The target is dihydroxyacetone kinase from Pararhizobium antarcticum.

Target sequence: MPVLVRIGPVIAACCADIARHADRLNRLDGAIGDGDHGTNMQRGCEALLAESQRLEALPLAQSLAEAGRILVMTIGGAAGPLYGTLLMELGRAMSETSGTDDFPTAFAHAVNAVARRGKSGTGDKTLLDVLFPLSDLLAADNKFETTPAKVAALAEMTVAMRARRGRASFLGERSIGHMDPGAASCALLVAAVCREINGGRRA

Starting nanobody, numbered sequentially: EVQLVESGGGLVQPGGSLRLSCAASGGTSSRDNTGWFRQAPGKEREFVAAILASVDVTAYADSVKGRFTISADNSKNTAYLQMNSLKPEDTAVYYCAKTRPSGQIDWGQGTLVTVSS

Predicted structure:
């Protein structure tokens, strides 16, 4: 576990990647949705950036929970509540004291909360197609250096899936052949976090 | 052109086991992702399991997690789905698919699995 990870640089890296890929995320969303996923994610990123100094002054668990609340208020659409729930529940689980609380366990709790909020699981063509396998990888103590490639591959696997949730579900079979925009943004965010953790270690 | 041939389907009693194979030929790479999907009568095709061989990652649908195991033998260009503790709701035509980084998907013709009590 990286000891020196600061949430401010992580927020900045995540938001830079979302901004760099926002047009692509909108195009993915346009194929099976309403074409604004990248724009929505940028809006949440800008709100987090504006609060970055305040968030960094908080203990990590509290900063994650507060970041999640900011995302609920600012991303709009289905993505806001899902990413917000992920961060709020992760922060909540990490702040609790117990002999079994560690990051992989806290992350698994947060992913299950997202699944309950979105009423979805692996195979439904959502960001959970990245989050559930990622949770299993973390529980198995997989190296975070290879995690960016793994989550990118998980997002690509959603191409073969039929959408069973959200606006894309109205397309039925026609949703097959297009990567899920939520899985794509999730993979970008995870990769950015992993790179910051690796960069902190190498520095 | 990629050809995928599934085999190993059949009739089995509840609680039984089957092992499906997906043999690939033509233009395939050990870096391609392989997935298993199924379609029960009157139902939509659904995801079952995937193996992302280039990064050594597996993923499972909730309904099969703990009962099914996906694996691959790259020397034979074959992926396997070991299905244990089979239930009547597992009855379906099972399809394998290979997904390329380009987004192209190659599908097999399917193999029927019937679990009857």
């Amino acid at each position: 576990m990286p000891v020196l990870v600061r949430i401010g640089p992580v927020i900045a890296a995540c938001c830079a990647d979302i901004a760099r890929h926002a047009d692509r995320l909108n195009r993915l969303d346009g194929a099976i949705g309403d074409g604004d996923h990248g724009t929505n994610m940028q809006r949440g990123c800008e709100a987090l950036l504006a609060e970055s100094q305040r968030l960094e002054a908080l203990p990590l668990a509290q900063s994650l929970a507060e970041a999640g609340r900011i995302l609920v208020m600012t991303i709009g659409g289905a993505a806001g509540p899902l990413y917000g729930t992920l961060l709020m529940e992760l922060g909540r689980a990490m702040s609790e004291t117990s002999g079994t609380d560690d990051f992989p366990t806290a992350f698994a709790h947060a992913v299950n909360a997202v699944a309950r909020r979105g009423k979805s699981g692996t195979g439904d063509k959502t960001l959970l197609d990245v989050l559930f396998p990622l949770s299993d990888l973390l529980a198995a103590d997989n190296k975070f250096e290879t995690t960016p490639a793994k989550v990118a591959a998980l997002a690509e696997m959603t191409v073969a899936m039929r959408a069973r949730r959200g606006r894309a579900s109205f397309l039925g079979e026609r949703s097959i052949g297009h990567m899920d925009p939520g899985a794509a943004s999730c993979a970008l965010l995870v990769a950015a976090v992993c790179r910051e953790i690796n960069g902190g270690r190498r520095a | 052109e990629v050809q995928l041939v599934e085999s190993g389907g059949g009739l089995v009693q509840p609680g039984g086991s089957l092992r499906l194979s997906c043999a690939a030929s033509g233009g395939t790479s050990s870096r391609d992702n392989t997935g298993w999907f199924r379609q029960a009568p009157g139902k939509e095709r659904e995801f079952v399991a995937a193996i992302l061989a280039s990064v050594d990652v597996t993923a499972y649908a909730d309904s099969v997690k703990g009962r099914f195991t996906i694996s691959a033998d790259n020397s034979k260009n074959t992926a396997y789905l070991q299905m244990n503790s089979l239930k009547p709701e597992d009855t379906a035509v099972y399809y394998c698919a290979k997904t390329r980084p380009s987004g192209q998907i190659d599908w097999g013709q399917g193999t029927l699995v019937t679990v009857s009590s």

All structures and effects on binding described here are computed rather than measured.

L52R+G103Y, applied to the starting nanobody, yields a much tighter predicted binder. In CDR2, L52 lies against the target's helical A153, L154 and M157; arginine keeps only A153 of these but adds a salt bridge to E156. In CDR3, G103 merely grazes the target's V159, whereas tyrosine covers V159 and M179. The backbones of binder V55 and D56 also gain hydrogen bonds to target K150. Either the charge pairing or the added nonpolar burial could drive the gain. This candidate becomes the template, the design on which further swaps are made.

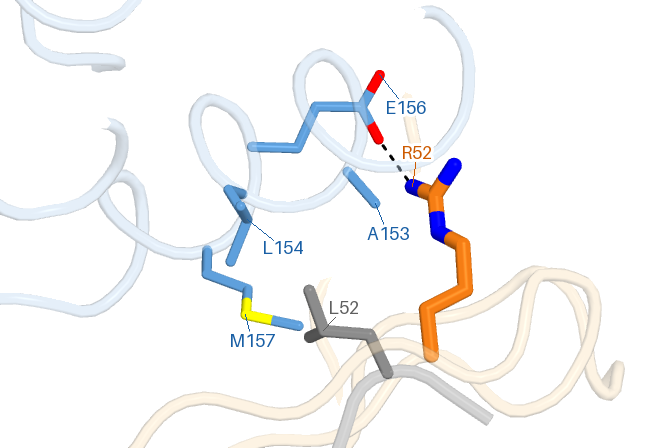
L52R beside target A153, L154, E156 and M157, with the old side chain gray, the new one orange and target residues blue. Throughout, dashed lines are the polar contacts of just the one model drawn; the discussion ignores those that don't recur across predictions.

The A59N variant is predicted to bind far more weakly than the template. A59, in CDR2, lightly touches the target's P133, L154 and M157, and with asparagine there the complex has no reliable placement. A polar amide may be poorly suited to these nonpolar neighbors. The template stays.

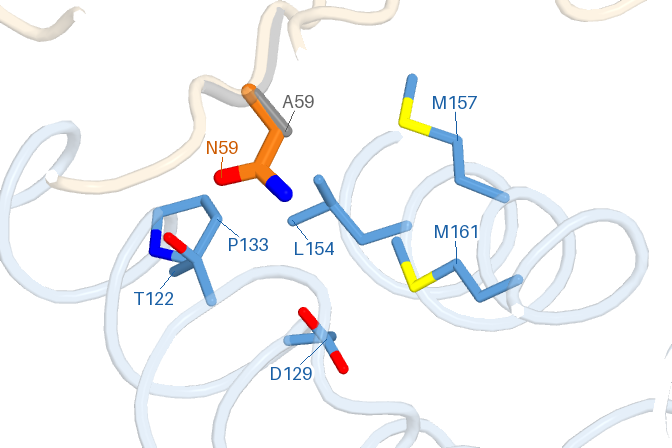
A59N laid onto the earlier pose, near target P133, L154 and M157.

Modelled binding by R52K+I105M trails that of the template, which is kept. Lysine preserves arginine's contact with target A153 and its salt bridge to E156. In CDR3, I105 rests on the target's V159 and A160, while methionine trades V159 for I176. The backbone hydrogen bonds to target K150 disappear as well. The flexible methionine may fit less snugly, though its effect cannot be separated from the lysine's.

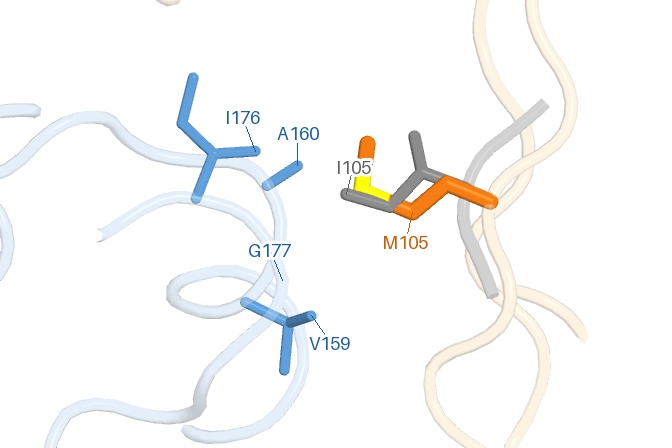
I105M among target V159, A160, I176 and G177.

R52Q+Y103G yields a much looser predicted binder, and the nanobody docks differently. Position 52 abandons the target's A153 and E156 for G77 and A78, while position 103 leaves V159 and M179 and only brushes target R43. Removing the salt bridge and the aromatic ring together probably leaves too little to hold the original pose. Neither swap is kept.

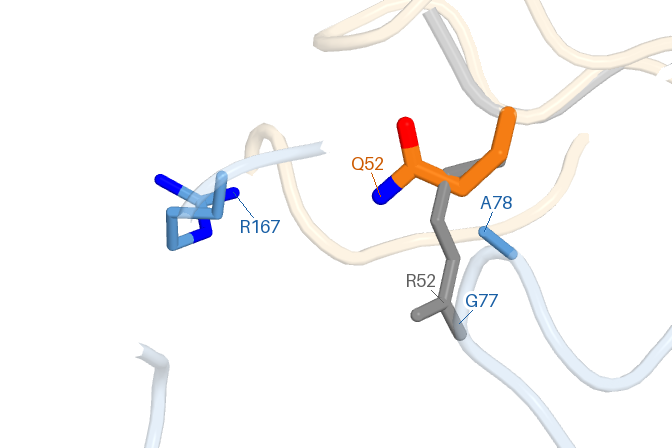
R52Q near target G77, A78 and R167, with the old binder laid onto the new pose.

Against the template, the I51P variant is expected to bind far more weakly and is dropped. I51, in CDR2, makes only glancing contact with target M157, yet proline leaves the docking uncertain. Proline restricts the backbone and lacks an amide hydrogen, so it may distort the strand that presents the neighboring binder residues.

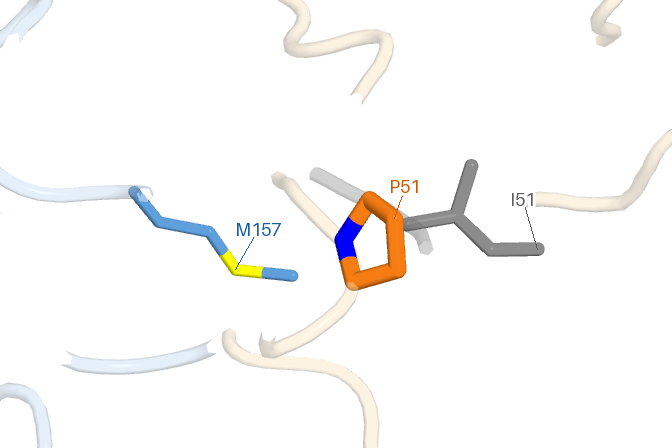
I51P laid onto the earlier pose, beside target M157.

Predicted binding by A50N surpasses that of the template. This CDR2 position sits against the target's M157 both as alanine and as asparagine, so the contacts do not explain the gain. The somewhat larger side chain may simply fill the space better. A50N joins the template.

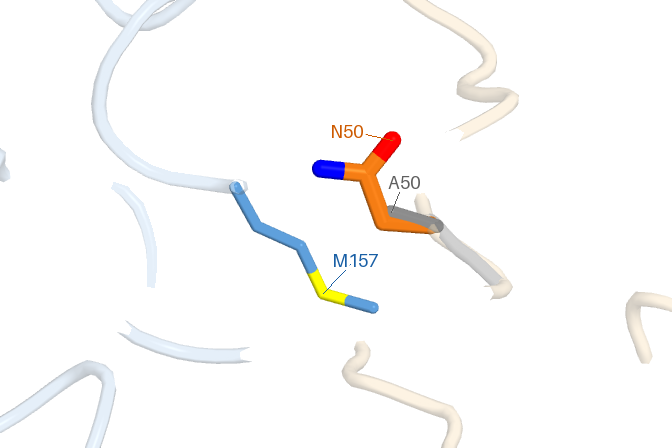
A50N against target M157.

D56K yields a far looser binder in the prediction and is set aside. D56, in CDR2, hydrogen-bonds through its backbone to the target's K150; with lysine, no dependable pose emerges. Although that bond does not use the side chain, reversing the charge beside K150 plausibly introduces repulsion.

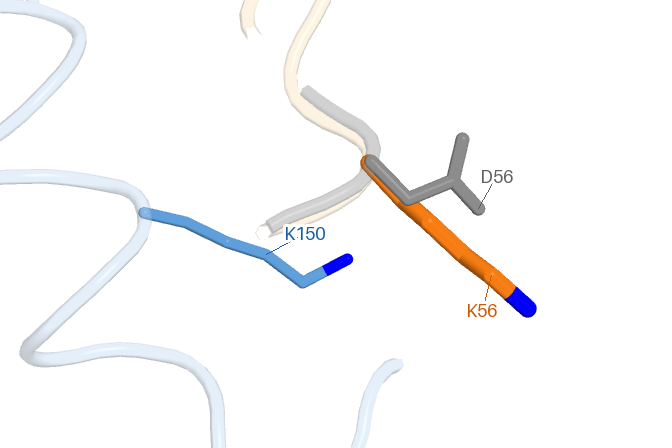
D56K laid onto the earlier pose, next to target K150.

The D56E+T58V variant and the template are predicted to bind about equally. Glutamate retains the negative charge and the backbone bond to target K150. Valine, like the similarly shaped threonine, just skims the target's P133 and L154 from CDR2. Binder N33 loses its hydrogen bond to the backbone of target A153, with little apparent net cost. The template is unchanged.

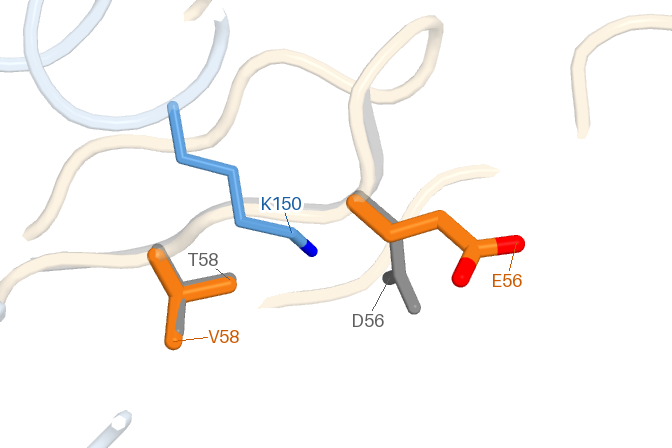
D56E+T58V, with target K150.

Computed binding by N33W+R52M falls far behind that of the template, and the pose becomes unreliable. In the template, N33 of CDR1 bonds to the backbone of target A153 and leans on M157, while R52 pairs with E156. Tryptophan may be too bulky so close to the helix, and methionine cannot form the salt bridge. Either could be responsible, and both are discarded.

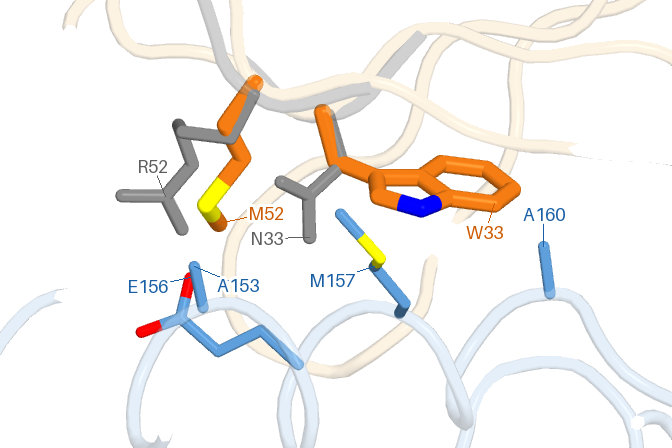
N33W+R52M laid onto the earlier pose, facing target A153, E156, M157 and A160.

I51F+R52H yields a tighter predicted binder. Phenylalanine gives up isoleucine's faint touch on target M157 and has no persistent target contact, while histidine keeps A153 but loses the E156 salt bridge. Elsewhere, the binder's framework F47 gains contact with target T122 and M157, and binder A59 settles onto M157. The pair may help indirectly by reseating CDR2 and its surroundings, and the salt bridge is evidently dispensable here. Both swaps enter the template.

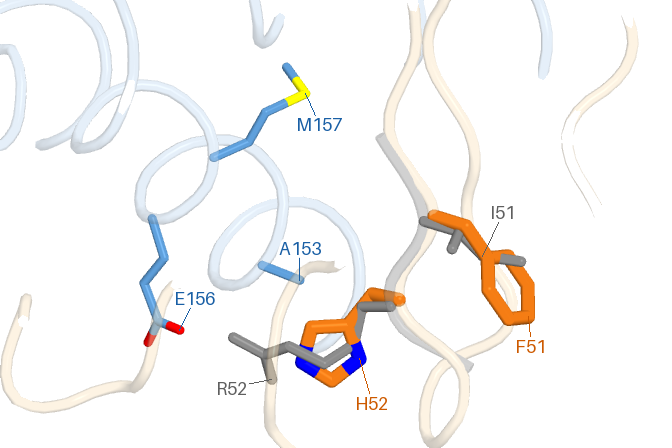
I51F+R52H near target A153, E156 and M157.

Compared with this template, the N50A+Y103G variant is predicted to bind more weakly. Alanine still meets target M157, but glycine loses the tyrosine's contacts with L28 and M179 and scarcely reaches V159. Binder F47 and A59 also slip off M157. Both reversions shrink side chains, probably loosening the fit, and neither is adopted.

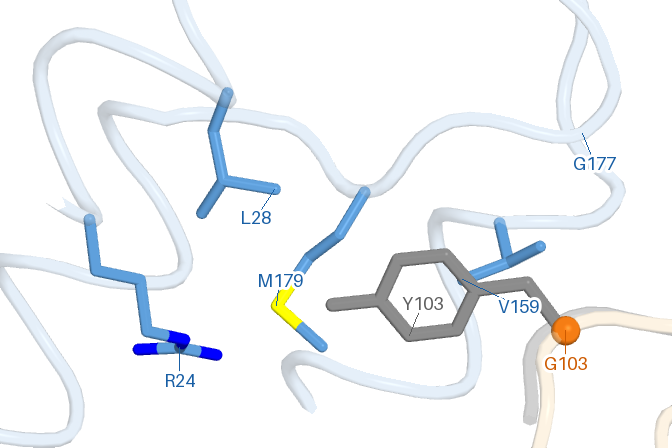
Y103G near target R24, L28, V159, G177 and M179.

Expected binding by V55E lags behind that of the template, which stands. Like valine, glutamate at this CDR2 position contacts the target's A149 and K150 and keeps the backbone bond to K150. It also reaches A153, but forms no salt bridge, and binder N33 and D56 lose their hydrogen bonds to the target. This spot seems to suit a compact nonpolar side chain better than a long charged one.

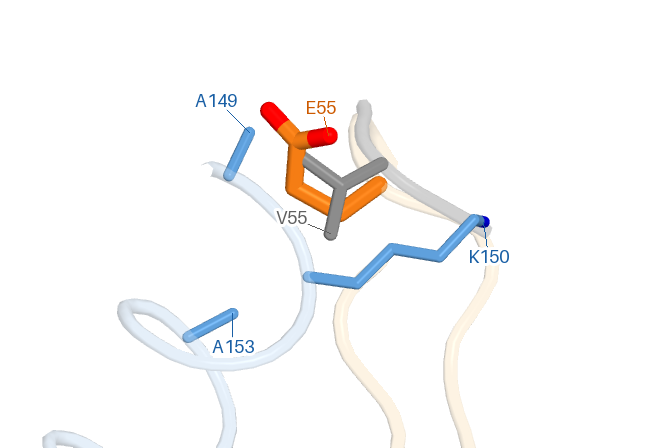
V55E beside target A149, K150 and A153.

N33R+Y103L yields a much looser modelled binder and is not retained. Arginine stays on target M157 and exchanges the hydrogen bond to A153 for a salt bridge with E156. Leucine holds V159 but misses L28 and M179, and binder F47 and A59 lose M157. The new salt bridge appears unable to offset the lost packing, although the swaps are not tested separately.

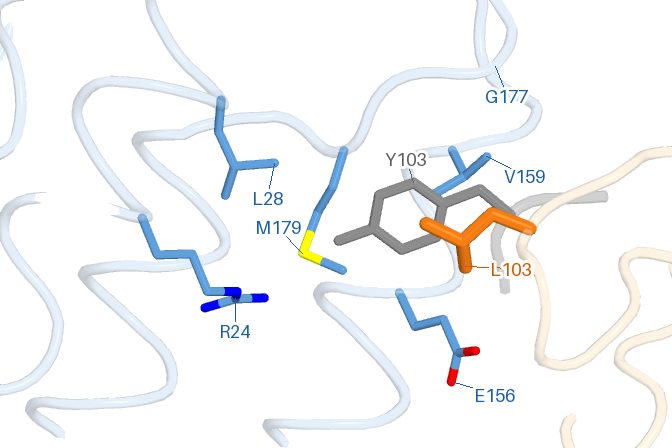
Y103L near target R24, L28, E156, V159, G177 and M179.

The I105A variant is predicted to bind far more weakly, so isoleucine stays. Where isoleucine covers the target's V159 and A160, alanine hardly reaches A160. Binder N33 and V55 lose their hydrogen bonds to the target, and F47 leaves M157. This lone swap suggests that hydrophobic bulk at 105 steadies much of the interface.

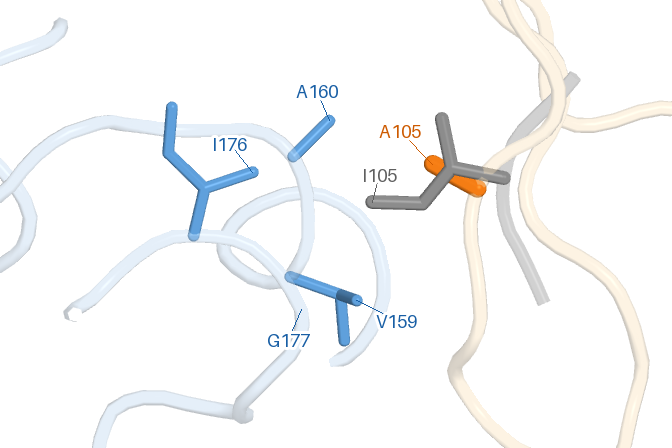
I105A among target V159, A160, I176 and G177.

Computed binding by V55P+A59Y trails that of the template. Proline touches target A149, K150 and A153 but lacks valine's backbone bond to K150. Tyrosine extends beyond M157 to the target's T122, P133, L154 and M161 and hydrogen-bonds to D129, while binder N33 loses its hold on A153 and M157. A broader footprint at one position may come at the expense of the fit elsewhere. The template is kept.

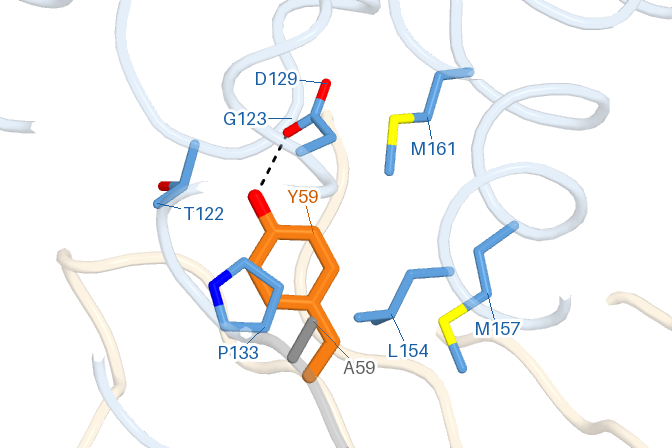
A59Y surrounded by target T122, G123, D129, P133, L154, M157 and M161.

V55I+P101G yields a looser predicted binder and is also passed over. Isoleucine keeps valine's packing against target A149 and K150, but the backbone bonds from binder positions 55 and 56 to K150 vanish. In CDR3, P101 only grazes target E156, whereas glycine bonds to it through the backbone. Binder F47 and A59 lose M157. Crowding at 55 or a more flexible CDR3 could explain the decline.

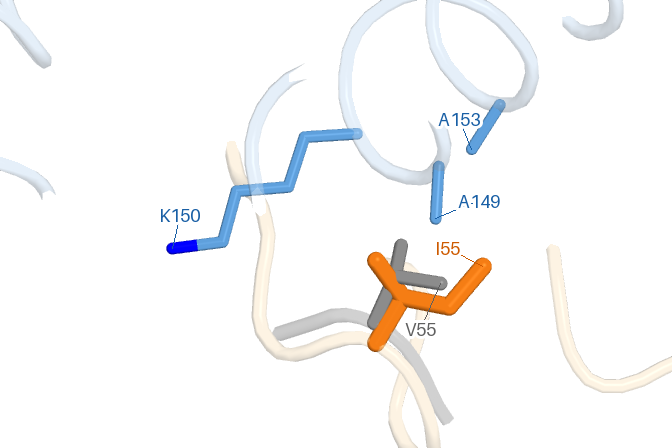
V55I beside target A149, K150 and A153.

The best design carries A50N+I51F+L52H+G103Y. It is predicted to bind far more tightly than the starting nanobody, with a confidently modelled interface.

Final sequence: EVQLVESGGGLVQPGGSLRLSCAASGGTSSRDNTGWFRQAPGKEREFVANFHASVDVTAYADSVKGRFTISADNSKNTAYLQMNSLKPEDTAVYYCAKTRPSYQIDWGQGTLVTVSS

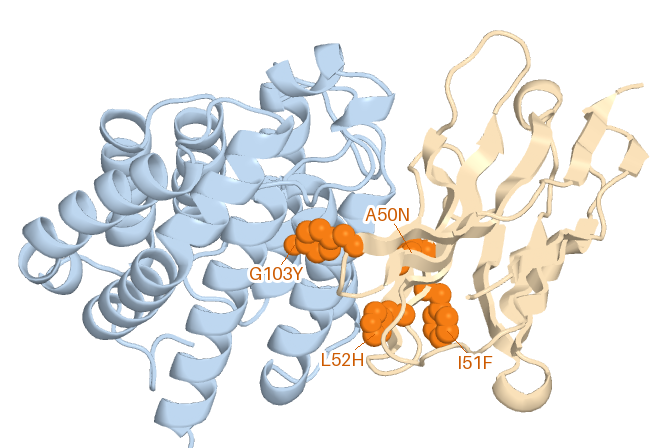
The final complex, with the target pale blue, the binder pale orange and side chains that differ from the start as orange spheres.

The predictions favor a binder that closely covers the target's helical stretch from A149 to A160. Target M157 is central, surrounded by the binder's N33, F47, N50 and A59. Beside it, the V159 patch favors a substantial hydrophobe at binder 105, best isoleucine among those tried, and apparently an aromatic at 103 that reaches L28 and M179. At target K150, the preference is for valine at binder 55 and an acidic residue at 56, with their backbone hydrogen bonds intact. Phenylalanine at 51 and histidine at 52 do well as a pair. The framework contributes too, with F37 and F47 against target M161, and salt bridges from E46 to target R164 and K65 to target D136.

The predictions disfavor proline at binder 51, glutamate at 55, lysine at 56, asparagine at 59 and alanine at 105, and, less certainly, large residues at 33. They also give little reason to pursue a salt bridge to target E156 at the cost of packing around M157 and V159.